Researcher: An isoleucine on a target strand offers a binder both its backbone for pairing and its side chain for burial. It belongs to an RCK C-terminal domain-containing protein from an unclassified Nitrospinota bacterium, and the starting design is a 72-residue minibinder.

Target: MDSERVTVYTEKFMIIGDVAIIRKGYRKRLSDFLNDKDIQFIPILKAKLSPVDMKRDTTEAEILILNKNEIIMIIPEKGIEI

Starting design: SDLNDYVPIWIDKNGDVVGMNVKNIKIAQELIDLLEDPDFREVAKEVIGGKLLEKMLSKMIKALEDFIEKNQ

In silico complex, binder last:
Amino acid sequence: MDSERVTVYTEKFMIIGDVAIIRKGYRKRLSDFLNDKDIQFIPILKAKLSPVDMKRDTTEAEILILNKNEIIMIIPEKGIEI
Amino acid sequence: SDLNDYVPIWIDKNGDVVGMNVKNIKIAQELIDLLEDPDFREVAKEVIGGKLLEKMLSKMIKALEDFIEKNQ
């Protein structure tokens, strides 16, 4: 599995998109990728961004790079794979 | 505008680099390395498709390279 559809919550945005999972090692789950201390930036593809205050229009990005420090919560669309 | 404050670099559906908020040359180089990573490019090609991907990635990398040149 090389990408996974997720919903990401940051302070100001809800982001729905495909996380490109670029893994080193033998565990290739989204959680392993996110917990890797050598990975600071998360590439998200085909993203739709909705401001959490709901007072502005959604925005679309083909590629956005998110700082992992901005993530409050991340929810896989299909649940966590074992 | 608000998104530009949150995301180091992003490109819209038209293939234009719309925002960049990169704090230093080291981060800019890390982003270039990510965008040039063959494993990333393979995944991105599967999700986005190949023809526009190369153009989009080149624009993102160029913006980051210009940032590095300006801030050396």

Modeller: That is target I65. The binder's first strand pairs with target residues 62 to 65, while its helices cover target F41, P43, L45 and I63. All structures and outcomes here are computed, with each effect drawn from comparing predicted interfaces rather than from measurement.

Researcher: What does Y6D/F40L do to the binder?

Modeller: It is predicted to be neutral. In the opening loop, Y6 lies against target T10, K12 and F13 and hydrogen-bonds to the E11 backbone. Aspartate trades these for a backbone bond with target N67, near the like-charged E70. In helix 2, the smaller leucine keeps target I22 and P43 but loses A20 and L45.

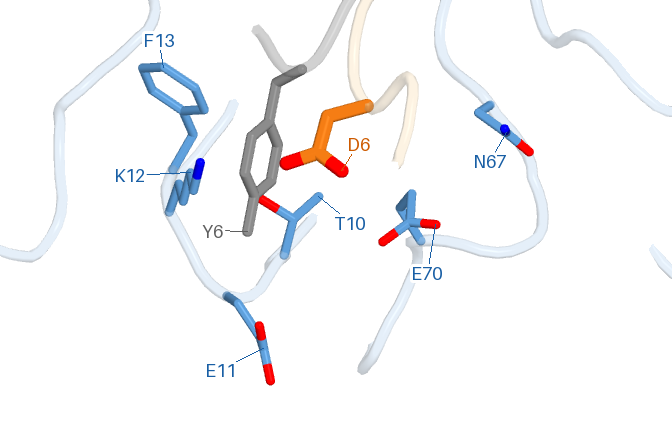
Y6D near target F13, N67 and E70, with the old side chain gray, the new one orange and target residues blue. Only one of the repeated predictions is pictured each time, with dashes for its possible hydrogen bonds; a bond that most other predictions lack is treated as absent in the text.

Researcher: And Y6K/V47G?

Modeller: This mutant scores below the start. Lysine leaves the tyrosine's site for target E70. Glycine bonds through its backbone to target K46 but gives up valine's contact with D18 and L45, plausibly uncovering nonpolar surface and loosening helix 2.

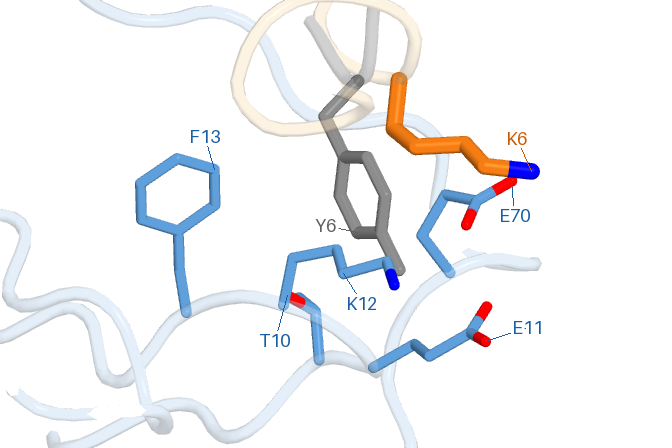
Y6K beside target T10, F13 and E70.

Researcher: How about V7I/L34N/E46S?

Modeller: The set is predicted to be damaging. I7 still meets target L64, and serine removes a like charge near target D2. In helix 1, the polar N34 loses leucine's hold on target P43 and I65, a possible cost that is not isolated here.

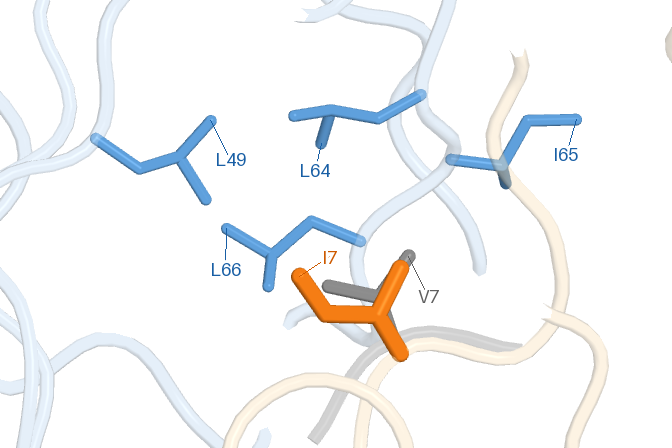
V7I among target L49, L64 and L66.

Researcher: What follows from Y6I/D37S?

Modeller: Both together are predicted to be tolerated. Isoleucine keeps target T10 and F13 and adds E70, so the aromatic ring seems dispensable. Loop residue D37 only grazes target I22, leaving serine little to lose.

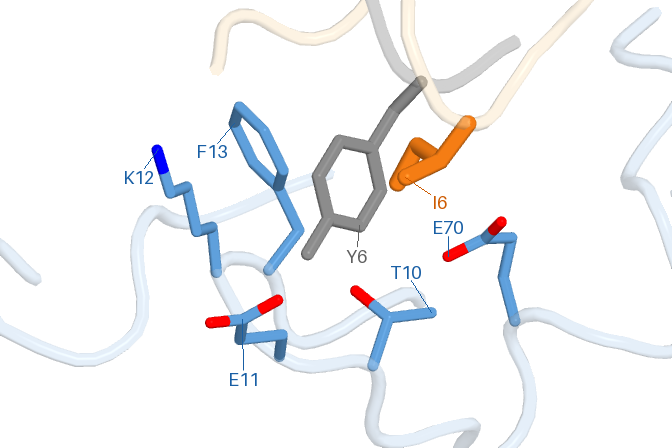
Y6I with target T10, F13 and E70.

Researcher: What about W10V/D37A/M60W?

Modeller: It scores far below the start, with no reliable placement on the target. Originally, strand residue W10 covers target T59, A61 and L64, and M60 in helix 3 touches target I63. Shrinking one or enlarging the other could spoil the fit.

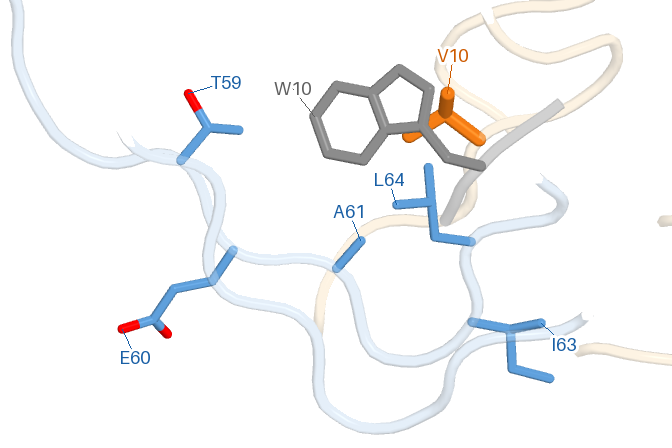
W10V facing target T59, A61 and L64.

Researcher: Where does Y6L/V43I land?

Modeller: About level with the start. Leucine reaches target T10, F13, L66 and E70, while I43 in helix 2 meets target D2 and A20 just as valine does. The added nonpolar contact brings no evident gain.

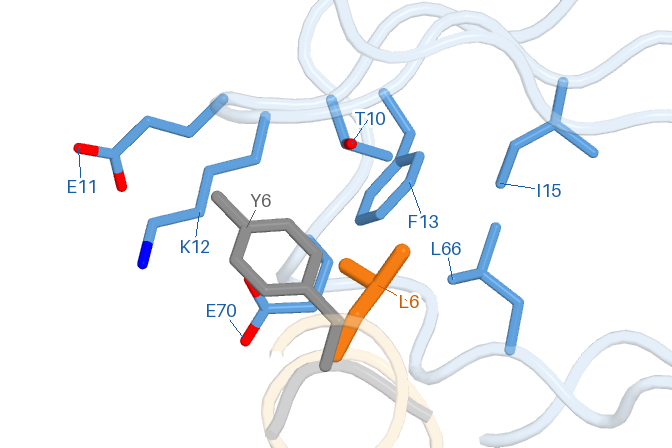
Y6L near target T10, F13, L66 and E70.

Researcher: And L3M/D12E/E30R?

Modeller: That is predicted to be strongly deleterious, and the binder has no dependable docked position. In the start, L3 rests against target F13 and L49, D12 skims target residues 60 to 62, and E30 skims target F41. These contacts do not explain so large a drop.

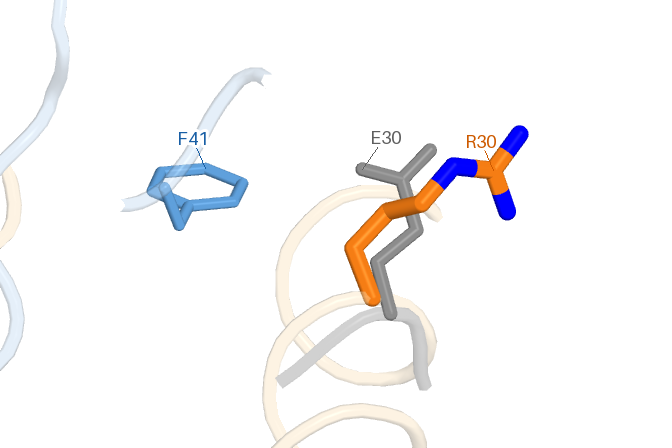
E30R beside target F41, with the mutant laid onto the earlier design's pose.

Researcher: What happens with W10V/V43K?

Modeller: The pair scores far below the start. Valine keeps target L64 but falls short of T59 and A61. K43 hydrogen-bonds to the target D2 backbone, yet puts a charge by the nonpolar A20, and binder F40 loses target L45. Both W10V mutants fare badly, though neither separates it from its partners.

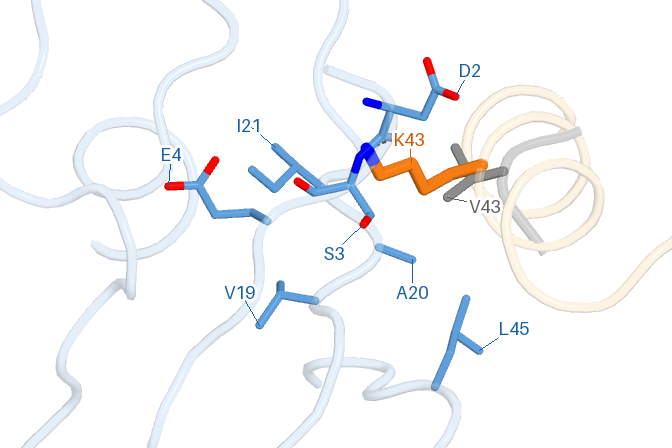
V43K near target D2, A20 and L45.

Researcher: How does L34E/F40Q fare?

Modeller: It is predicted to be severely damaging, and no trustworthy complex emerges. Binder L34 and F40 together cover target A20, I22, P43, L45 and I65. Making both polar probably leaves that greasy patch without a partner.

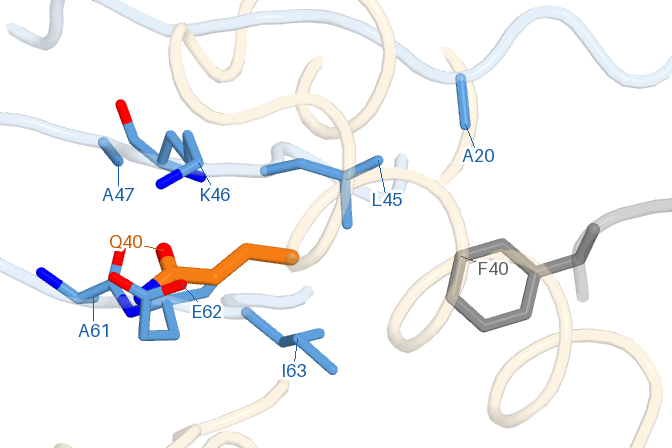
F40Q near target A20 and L45, with the mutant laid onto the earlier design's pose.

Researcher: What about Y6A/L52R?

Modeller: This is predicted to be beneficial and becomes the best design so far, carrying both substitutions forward. Alanine gives up the tyrosine's contacts, touches target E70 and makes a backbone bond with N67. In helix 3, L52 has no lasting target contact, whereas arginine forms a salt bridge with target E62. The N67 bond also appears in the neutral Y6D mutant, so the bridge is the likelier contributor.

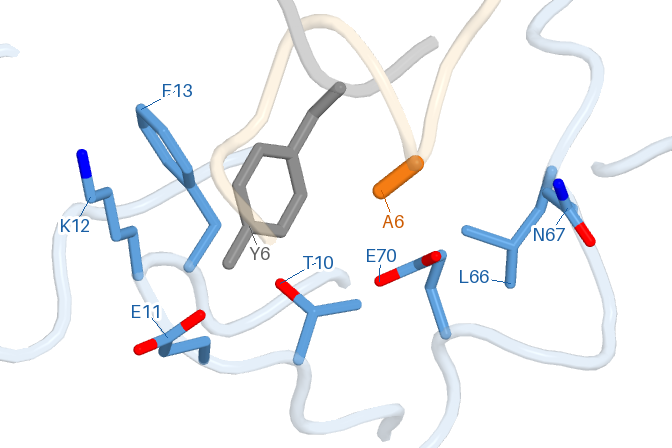
Y6A with target F13, N67 and E70.

Researcher: From there, what does L35I/R52M/L57M do?

Modeller: It scores far below the best design so far. I35 sits more firmly against target I65, but M57 scarcely reaches target I63, which leucine contacts, and the uncharged M52 cannot bridge to target E62. That fits a useful role for the charge, although the changes are not separated.

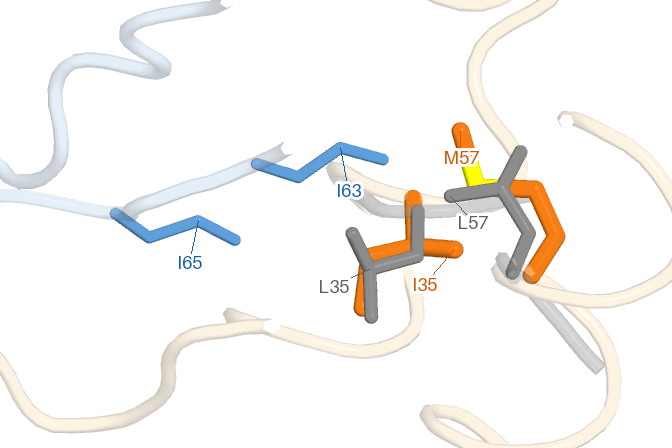
L35I and L57M beside target I63 and I65.

Researcher: And A6I/P8R/V43A?

Modeller: A large drop is predicted. I6 regains target F13, loop residue R8 keeps target F41 and bonds to the I65 backbone, and A43 still meets target D2 and A20. The contacts do not account for the loss; proline's rigidity or valine's bulk may matter.

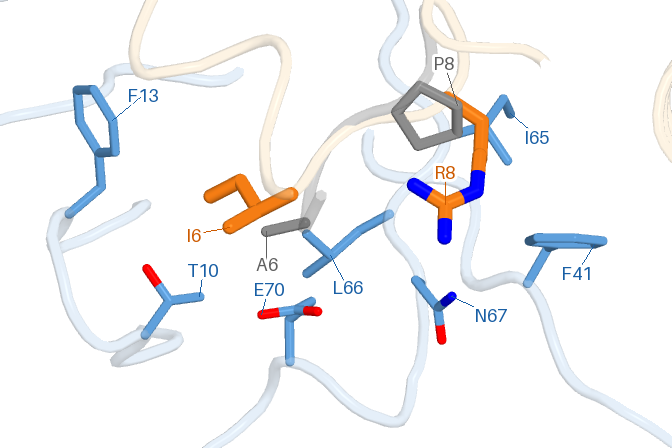
A6I and P8R among target F13, F41, I65 and N67.

Researcher: What comes of P8K/L34I?

Modeller: It is predicted to be deleterious. Lysine keeps target F41 and bonds to the I65 backbone, but lacks proline's snug fit against that residue. The branched I34 retains target F41 while losing P43 and I65. Binder L3 and V7 also lose their target partners F13 and L64, suggesting a shifted opening loop.

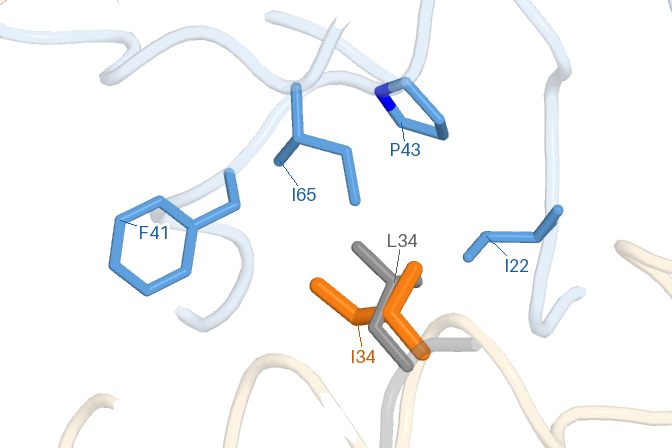
L34I facing target F41, P43 and I65.

Researcher: How about W10K/D39E/L53A?

Modeller: It scores above the best design so far and takes its place, with all three carried forward. Lysine's long stem keeps target A61 and L64, where valine reaches only L64. In helix 2, D39 merely brushes target I22 and K24, while the longer glutamate forms a salt bridge with target K28. A53 gives up only a faint touch on target I63, and binder L31 and L35 settle against target I65. No single substitution can be credited.

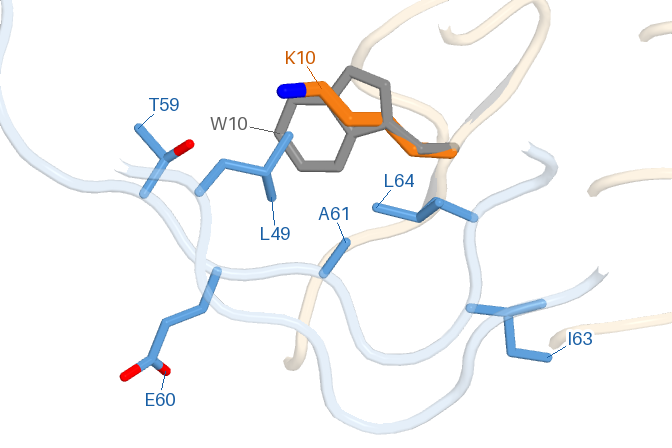
W10K beside target T59, A61 and L64.

Researcher: What does I9M/E30K do to that design?

Modeller: The pair is predicted to be damaging. M9 preserves strand pairing and contact with target I65, and K30 gains target Q40 and F41. However, binder L31 and L35 slip off target I65, and the bridge to target K28 disappears, which may outweigh those gains.

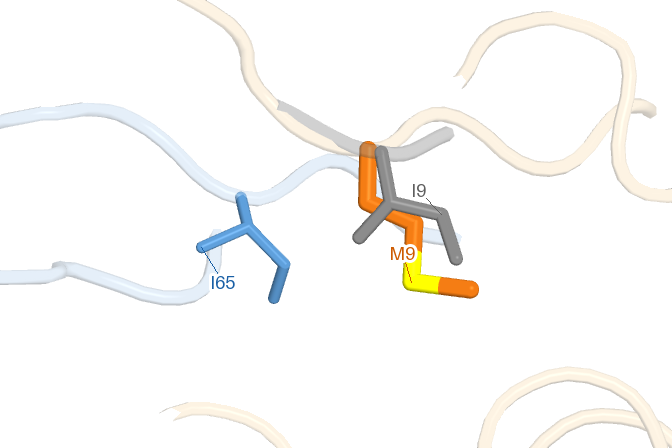
I9M against target I65.

Researcher: And K10R/L34D/E39S?

Modeller: These are predicted to be tolerated, so the best design so far stands. Arginine covers target A61 and L64 as lysine does. D34 largely withdraws from the target, while S39 exchanges the K28 bridge for contact with target I22 and R23 and a bond to the G25 backbone. Those may compensate, but neither L34 nor the bridge looks essential.

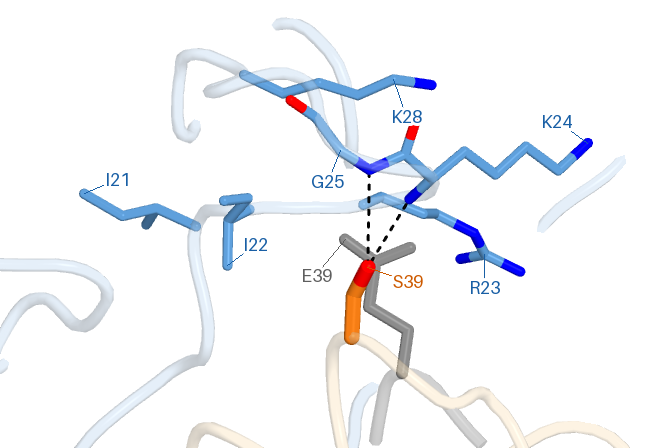
E39S near target I22, R23, G25 and K28.

Researcher: What about I11T/V43I?

Modeller: The prediction is neutral, and neither is kept. Threonine loses isoleucine's nonpolar contact with target I63, but remains paired to its backbone and hydrogen-bonds to the target backbone at E62 and I63, perhaps an even trade. I43 again matches valine's contacts.

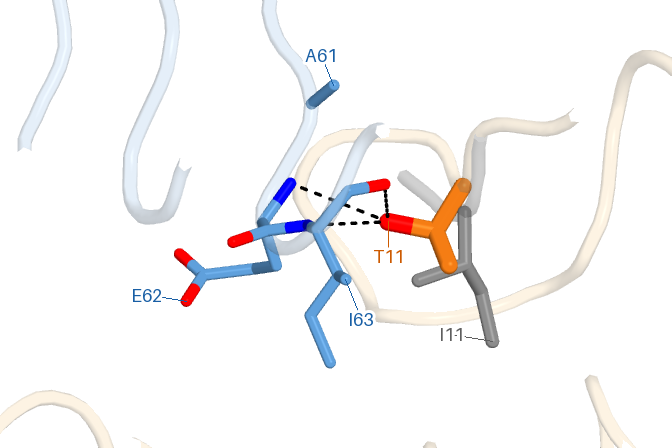
I11T alongside target A61, E62 and I63.

Researcher: Which design is best overall?

Modeller: The one carrying Y6A/W10K/D39E/L52R/L53A, which scores above the start and has a confidently predicted interface.

Final design: SDLNDAVPIKIDKNGDVVGMNVKNIKIAQELIDLLEDPEFREVAKEVIGGKRAEKMLSKMIKALEDFIEKNQ

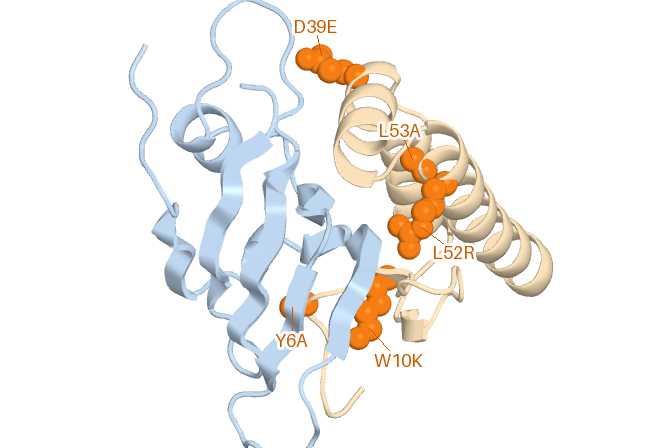
The final complex, with the target pale blue, the binder pale orange and side chains that differ from the start as orange spheres.

Researcher: So what does this target want from a binder?

Modeller: The predictions favor a strand paired with the target backbone through binder positions 9 and 11, surrounded by nonpolar side chains. P8, I9, L31 and L35 gather around target I65, L57 and M60 meet target I63, and F40 and V47 cover the patch around target L45. Position 10 appears to suit a long side chain that reaches both target A61 and L64.

At the rim, the favored design sets binder R52 against target E62, K13 against target E60, and E39 against target K28, though that last pairing seems replaceable. Position 6 accepts varied side chains, and position 43 takes valine or isoleucine.

The predictions disfavor mutants that replace P8, put valine at 10 or glycine at 47, remove the charge at 52, or make 34 and 40 polar together. Each of these comes from combined substitutions, so the individual roles remain inferences.